Q: What is the target?

A: It is a tetratricopeptide repeat protein from Alphaproteobacteria, or possibly one domain of it. The site is mostly helical, with nonpolar patches among charged side chains.

Q: Here is the target sequence: MRARLATAVLVTFMAFGAGGAYGAGSDTTTALTPAEVRAQLASAEGLIRQQNYRDAIQVLNQVVESSPREADAYNLLGFSYRKSKDFNRAERNYKRALRLNPEHKGAIEYYGELFIETDRREKAEGMLAKLETLCPSGCSELDQLRKALAGGQTSSADWPSDGS

And this is the starting minibinder, 73 residues long: SDEEEDEAIENELDNLFDAIVMAVLALVKAIAAGSSSSTIRRLARRLRRLQRRNRALAERSERNQARHARRRQ

A model of the two together, with the target as the first chain:
């Protein structure tokens, strides 16, 4: 069998949000650059701070479609679905974040909080133990999960690590 | 079939996740209890073995998904 040469197709960015309305040839997907991924993640975090989980999920789904190995995006999807009470989708996304980055402290914390909210306390304690190994000098994720286990409180809609 | 293989891999990844969580908890508890160094080393070795298997299986899953995408296009 002979190898085929793939012809490169020039991909034009349509920066206008309604550009997909002319669907007859507009389905071309363009990979996001790393800077664009960071911008989209920051946009989703802003929507989460406003408790706009529906729009955050839409943005994050676009990120993972273009960048299926972006663990931060799956973590934020897990958070947004958990706050929307979709615990099944939340868990699937946290698992994917942790498969991509097993030391993702945010995902470990938030998955631990999901375990508390779904009455799986022993697994939440396992996530706390994991944070203890990752944060021997302490970290905000460890403090938040420890507090949730002690008082039954879970993370609010506000980001606990927004230290800016 | 490809779907059956993918589902089996996903189920095993879920089992490995649970095993790793419990292995971390056991190790931390043993350290806090002042268990012998041989016990701690054995628990740490078990945890590393589970983590290595999980990474290998996750990489196999990604290779299979890349293969499936090439078949579609």

How do they meet?

A: All structures and binding outcomes here are computational estimates, and none has been measured. The binder's first helix runs from the target's K95 and R99 across to its G126 and A129, while the second helix reaches target R69.

Q: Each change is made to the working design, the best binder so far. What does L13→Y do?

A: It is computed to be neutral, so L13 stays. On the first helix, leucine rests against target R99. Tyrosine touches target K95 as well and hydrogen-bonds to the backbone of both, yet the extra contacts bring no predicted gain.

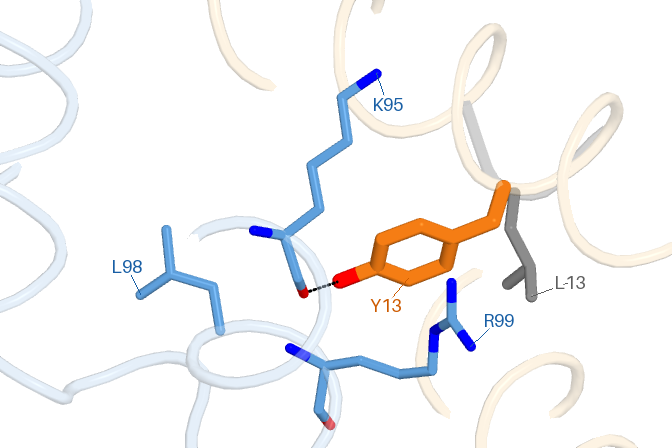
L13→Y beside target K95, L98 and R99, with the old side chain gray, the new one orange and target residues blue. Dashes in these pictures mark polar contacts in a single prediction; only those that persist from model to model count as bonds in the text.

Q: What about L13→I + F17→Y?

A: This design is computed to be strongly unfavorable. L13 lies against target R99, and F17 against target L98, Y111 and M127, but the variant has no reliable placement. A hydroxyl may suit that nonpolar patch poorly, though either change could be responsible.

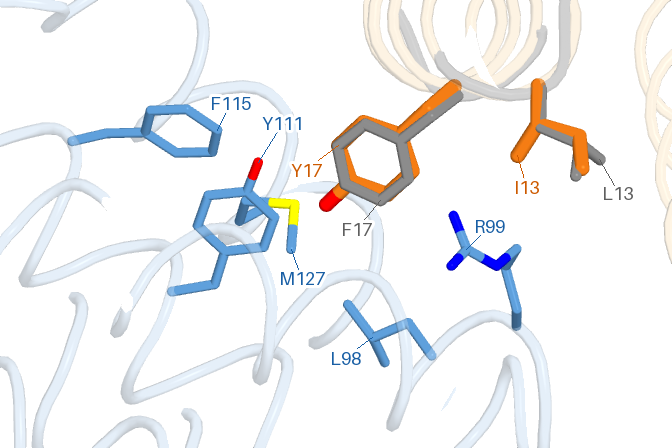
L13→I + F17→Y overlaid on the earlier pose, near target L98, R99, Y111 and M127.

Q: And F17→M + A23→S + Q65→E?

A: Together they are expected to enhance affinity, and all three enter the working design. M17 keeps phenylalanine's contact with target L98 and trades Y111 and M127 for K95. Position 23 has no lasting contact either way. On the second helix, E65 forms salt bridges to target R69 and R96, where glutamine has no steady partner. That charge pairing plausibly helps, but the credit cannot be divided.

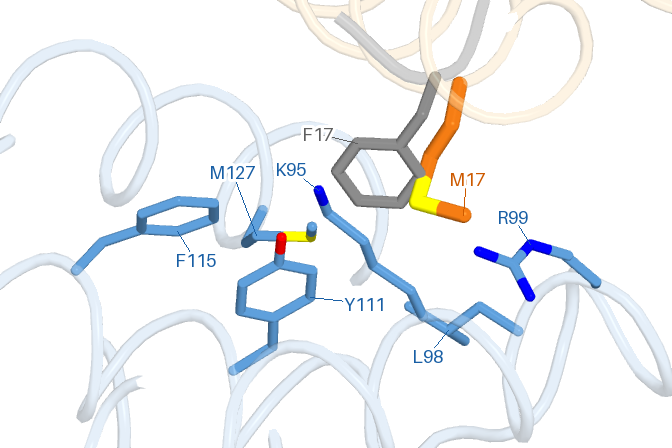
F17→M among target K95, L98, Y111 and M127.

Q: How does D14→Y + M17→E + E65→Q fare?

A: It is expected to reduce affinity sharply, and no dependable binding arrangement emerges. The design removes the acids that pair with target K95, R99, R69 and R96, and puts a charge where methionine meets target K95 and L98. Any of these could contribute.

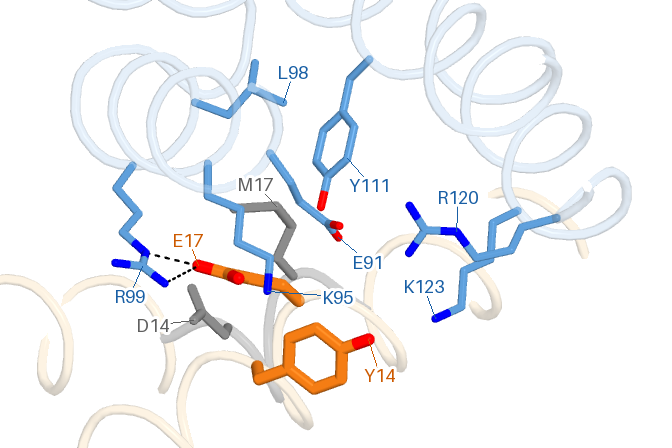
D14→Y + M17→E near target K95, L98, R99 and Y111.

Q: What happens with E62→L?

A: The change is computed to be favorable and is carried forward. Leucine gives up a salt bridge to target R69 but still lies against it, and also reaches target L100. Binder E65 loses its own bridge to R69, keeping the one to R96. Nonpolar contact at this spot on the second helix seems to outweigh the lost pairings.

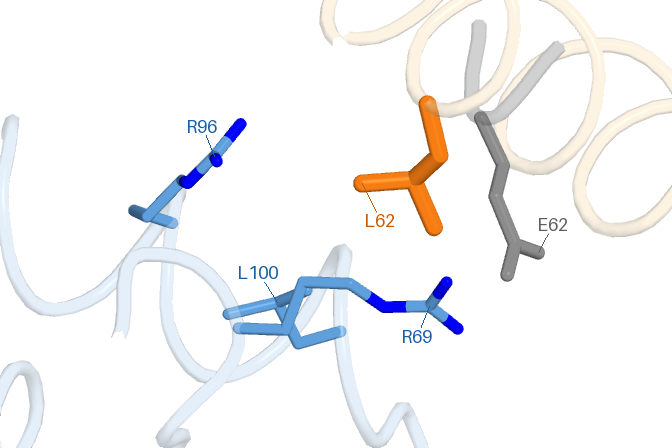
E62→L with target R69, R96 and L100.

Q: What of D14→K + E65→Y?

A: A large reduction in affinity is expected, with no trustworthy pose. The salt bridges from D14 to target K95 and from E65 to target R96 can no longer form, and the new lysine may be repelled by K95.

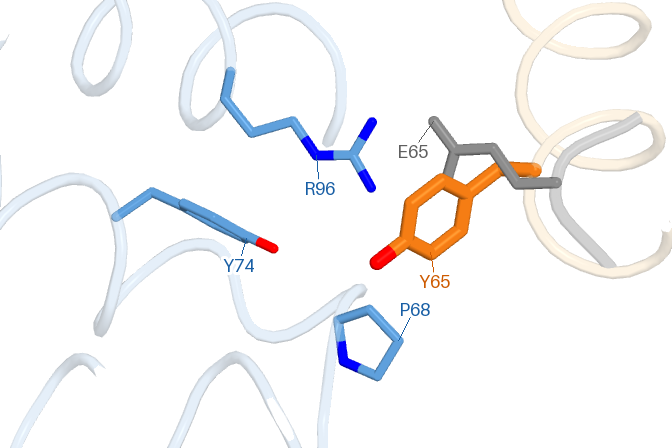
E65→Y superimposed on the earlier pose, beside target P68, Y74 and R96.

Q: And E65→Y alone?

A: That is also computed to be strongly unfavorable. In place of the bridge to target R96, tyrosine leans on target P68 and R69. The binder shifts, and its E10 loses a bridge to target R99, suggesting that E65 helps hold the binder in position.

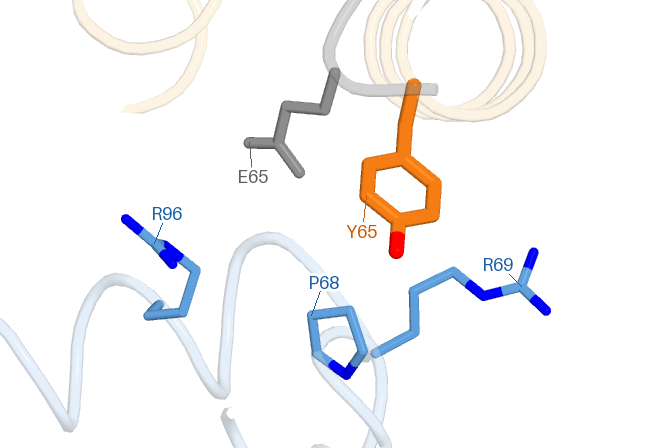
E65→Y with target P68, R69 and R96.

Q: Back on the first helix, what does M22→Y do?

A: It is expected to reduce affinity greatly. Both side chains touch target E122, but binder V21 loses contact with target M127. The rigid ring may disturb the fit next door.

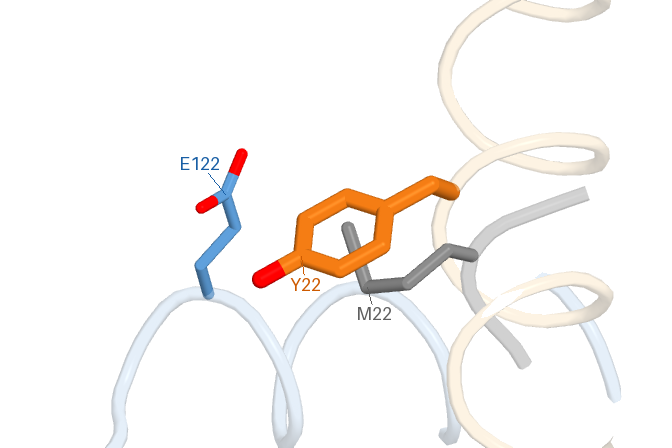
M22→Y beside target E122.

Q: How about M22→K?

A: This too is computed to be very unfavorable. Despite its opposite charge, lysine makes no steady contact with target E122. Binder M17 also parts from target K95, and a new bridge from binder E59 to target R69 does not compensate. Methionine's flexible, nonpolar chain appears to fit better than either replacement.

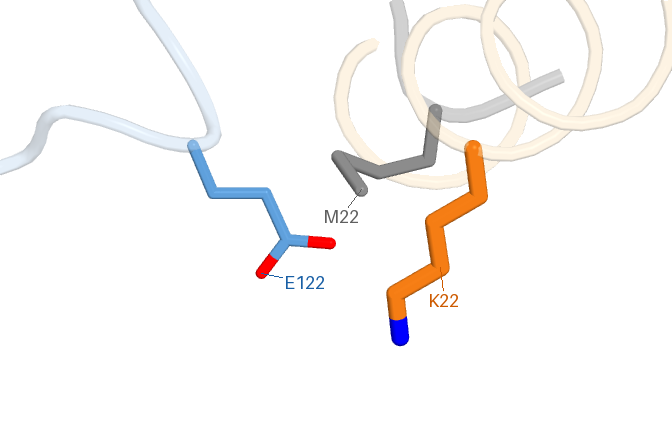
M22→K beside target E122.

Q: What comes of L25→K?

A: Affinity is expected to fall steeply. Leucine covers target E125 and G126, whereas lysine only grazes target E122, G126 and A129. Binder V21 and M22 each lose a contact too. Glycine leaves the target's helix backbone exposed, and a nonpolar side chain probably covers it better.

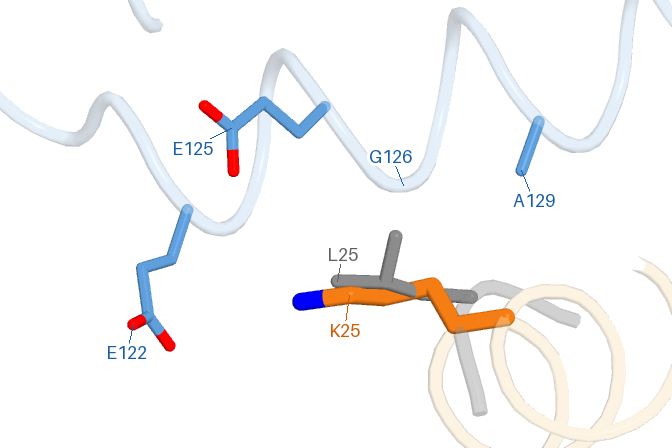
L25→K near target E122, E125, G126 and A129.

Q: And L13→E + D14→W + M17→W?

A: The combination is computed to be highly unfavorable and cannot be placed with confidence. The original residues contact target R99, K95 and Y111, including D14's bridge to K95. Two tryptophans may crowd this area, but no single change can be blamed.

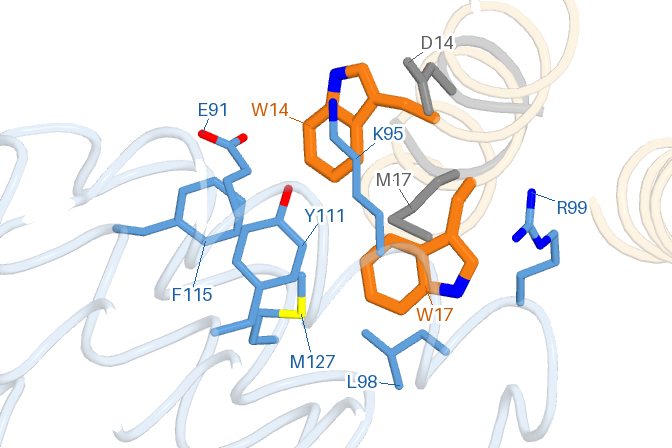
D14→W + M17→W among target K95, L98, R99 and Y111.

Q: What does V28→W give?

A: It is expected to reduce affinity. At one end of the interface, valine touches target A129. Tryptophan adds target E132, and binder V21 gains target K123, so the contacts do not explain the loss.

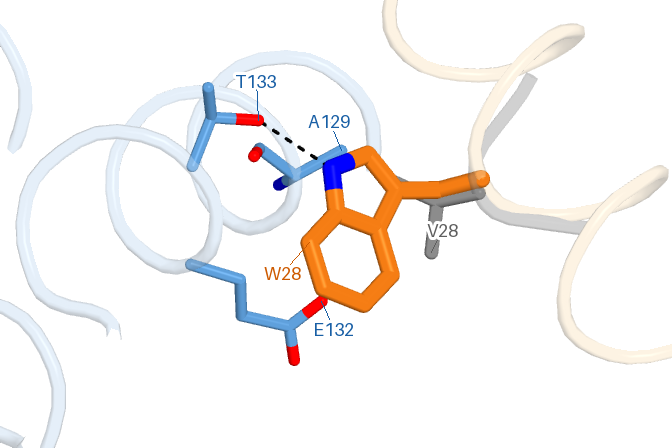
V28→W with target A129, E132 and T133.

Q: What about E65→M?

A: This design is computed to be strongly unfavorable. Methionine still reaches target R96 but cannot form a salt bridge. Since the two side chains are similar in length, the charge is probably what matters.

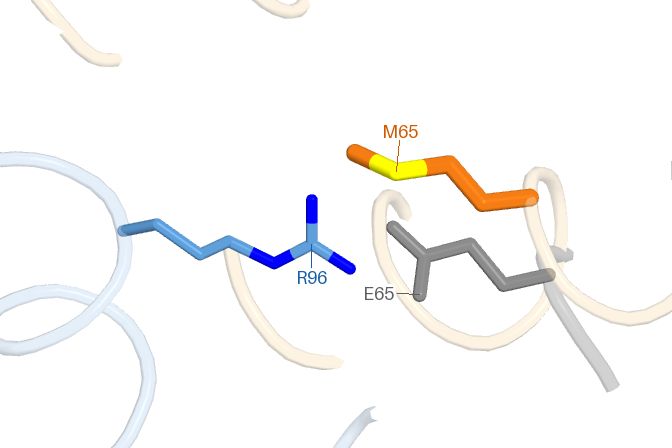
E65→M beside target R96.

Q: And D14→G?

A: It is expected to reduce affinity by a wide margin. Glycine loses both the close contact and the salt bridge with target K95. It also tends to destabilize helices, which may add to the cost.

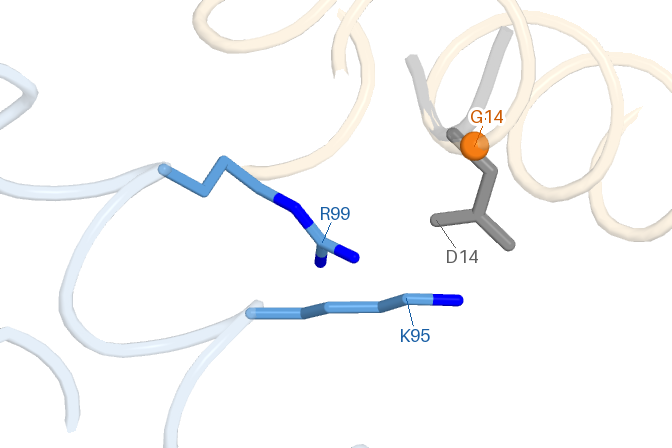
D14→G near target K95 and R99.

Q: How does D18→E + L25→S turn out?

A: The pair is computed to be very unfavorable, leaving the binder's position uncertain. In the working design, D18 bridges to target K123 and L25 covers target E125 and G126. A longer acid might misalign the bridge, or small, polar serine might leave that surface bare.

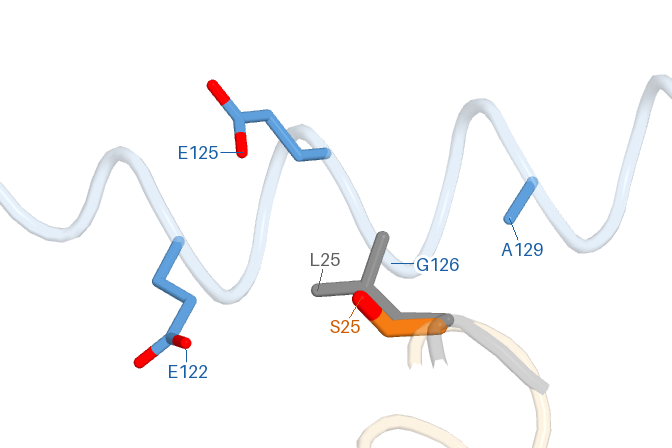
L25→S overlaid on the earlier pose, with target E122, E125, G126 and A129.

Q: What of V21→A + V28→S + E65→Q?

A: A large drop in affinity is expected. A21 keeps target G126 but loses M127, S28 leaves target A129 and merely brushes E132, and Q65 gives up the bridge to target R96. The cost may be shared among all three.

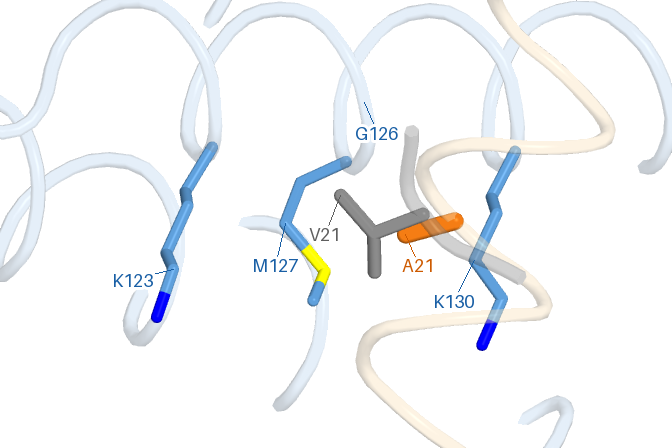
V21→A among target K123, G126, M127 and K130.

Q: And V21→I?

A: It is expected to enhance affinity and joins the working design. Isoleucine retains valine's contacts with target G126 and M127 and extends to F115 and K123. Its one extra carbon probably fills spare room in this largely nonpolar hollow.

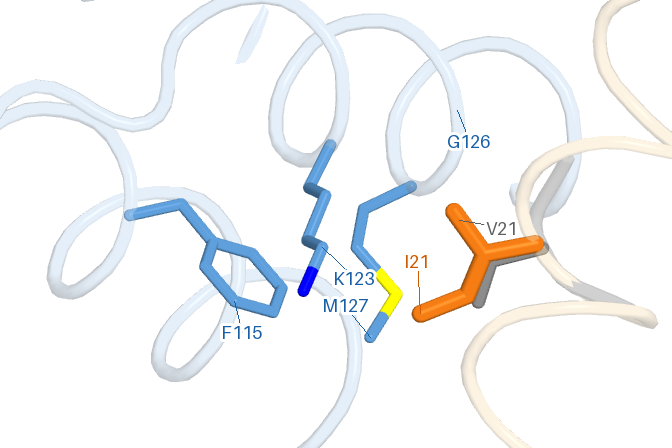
V21→I among target F115, K123, G126 and M127.

Q: What happens with N54→D + A58→V?

A: These second-helix changes are computed to be favorable, and both are kept. Valine settles against target R99, which alanine hardly reaches, although binder M17 loses contact with target Y111. Position 54 has no steady partner before or after. The new contact is a plausible cause, but an added negative charge could also help against this basic site.

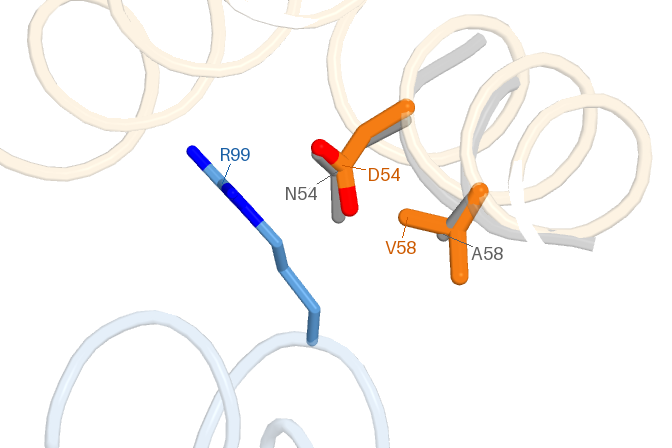
N54→D + A58→V with target R99.

Q: What does V28→M do?

A: Affinity is expected to stay about the same, so V28 remains. Methionine keeps target A129 and adds T133, while the backbone of binder L62 gains a hydrogen bond to target R69. These additions yield no clear computed benefit.

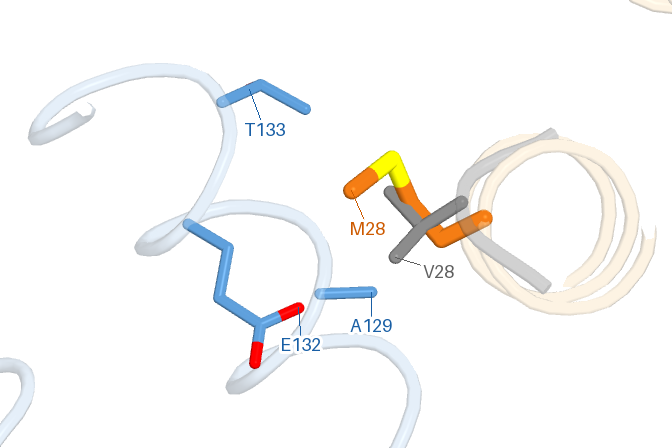
V28→M with target A129, E132 and T133.

Q: Which design is best overall?

A: The one carrying F17→M + V21→I + A23→S + N54→D + A58→V + E62→L + Q65→E. It is computed to be far more favorable than the start, and its interface is predicted with confidence.

Its sequence is: SDEEEDEAIENELDNLMDAIIMSVLALVKAIAAGSSSSTIRRLARRLRRLQRRDRALVERSLRNEARHARRRQ

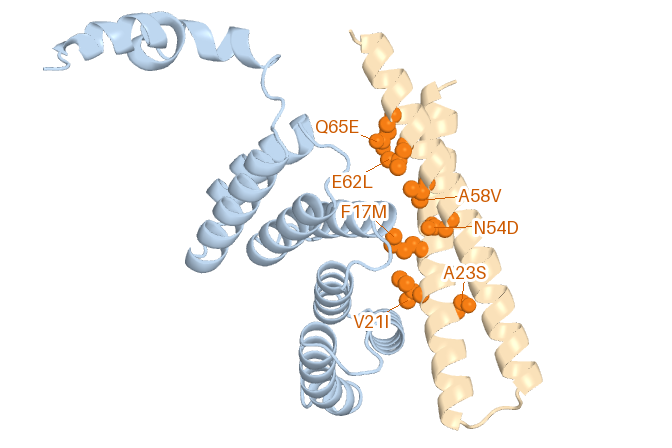
The whole final complex, with the target pale blue, the binder pale orange and side chains that differ from the start as orange spheres.

Q: So what does this target want from a binder?

A: The predictions favor acids facing the target's basic residues: binder E10 with R99, D14 with K95 and R99, D18 with K123, and E65 with R96. Single changes support this most directly at binder positions 14 and 65.

They also favor medium-sized nonpolar side chains. On the first helix, I21 fits against target F115, K123, G126 and M127, flanked by binder L13, M17, M22, V24, L25 and V28. On the second, V58 meets target R99, and L62 meets target R69 and L100, where leucine is preferred even to a salt-bridging acid.

The predictions argue against removing the acids at binder positions 14 and 65, placing lysine at 22 or 25, or adding a large ring at 22 or 28. Extra contacts alone are no guarantee, as tyrosine at 13 and methionine at 28 touch more of the target without an expected gain in affinity.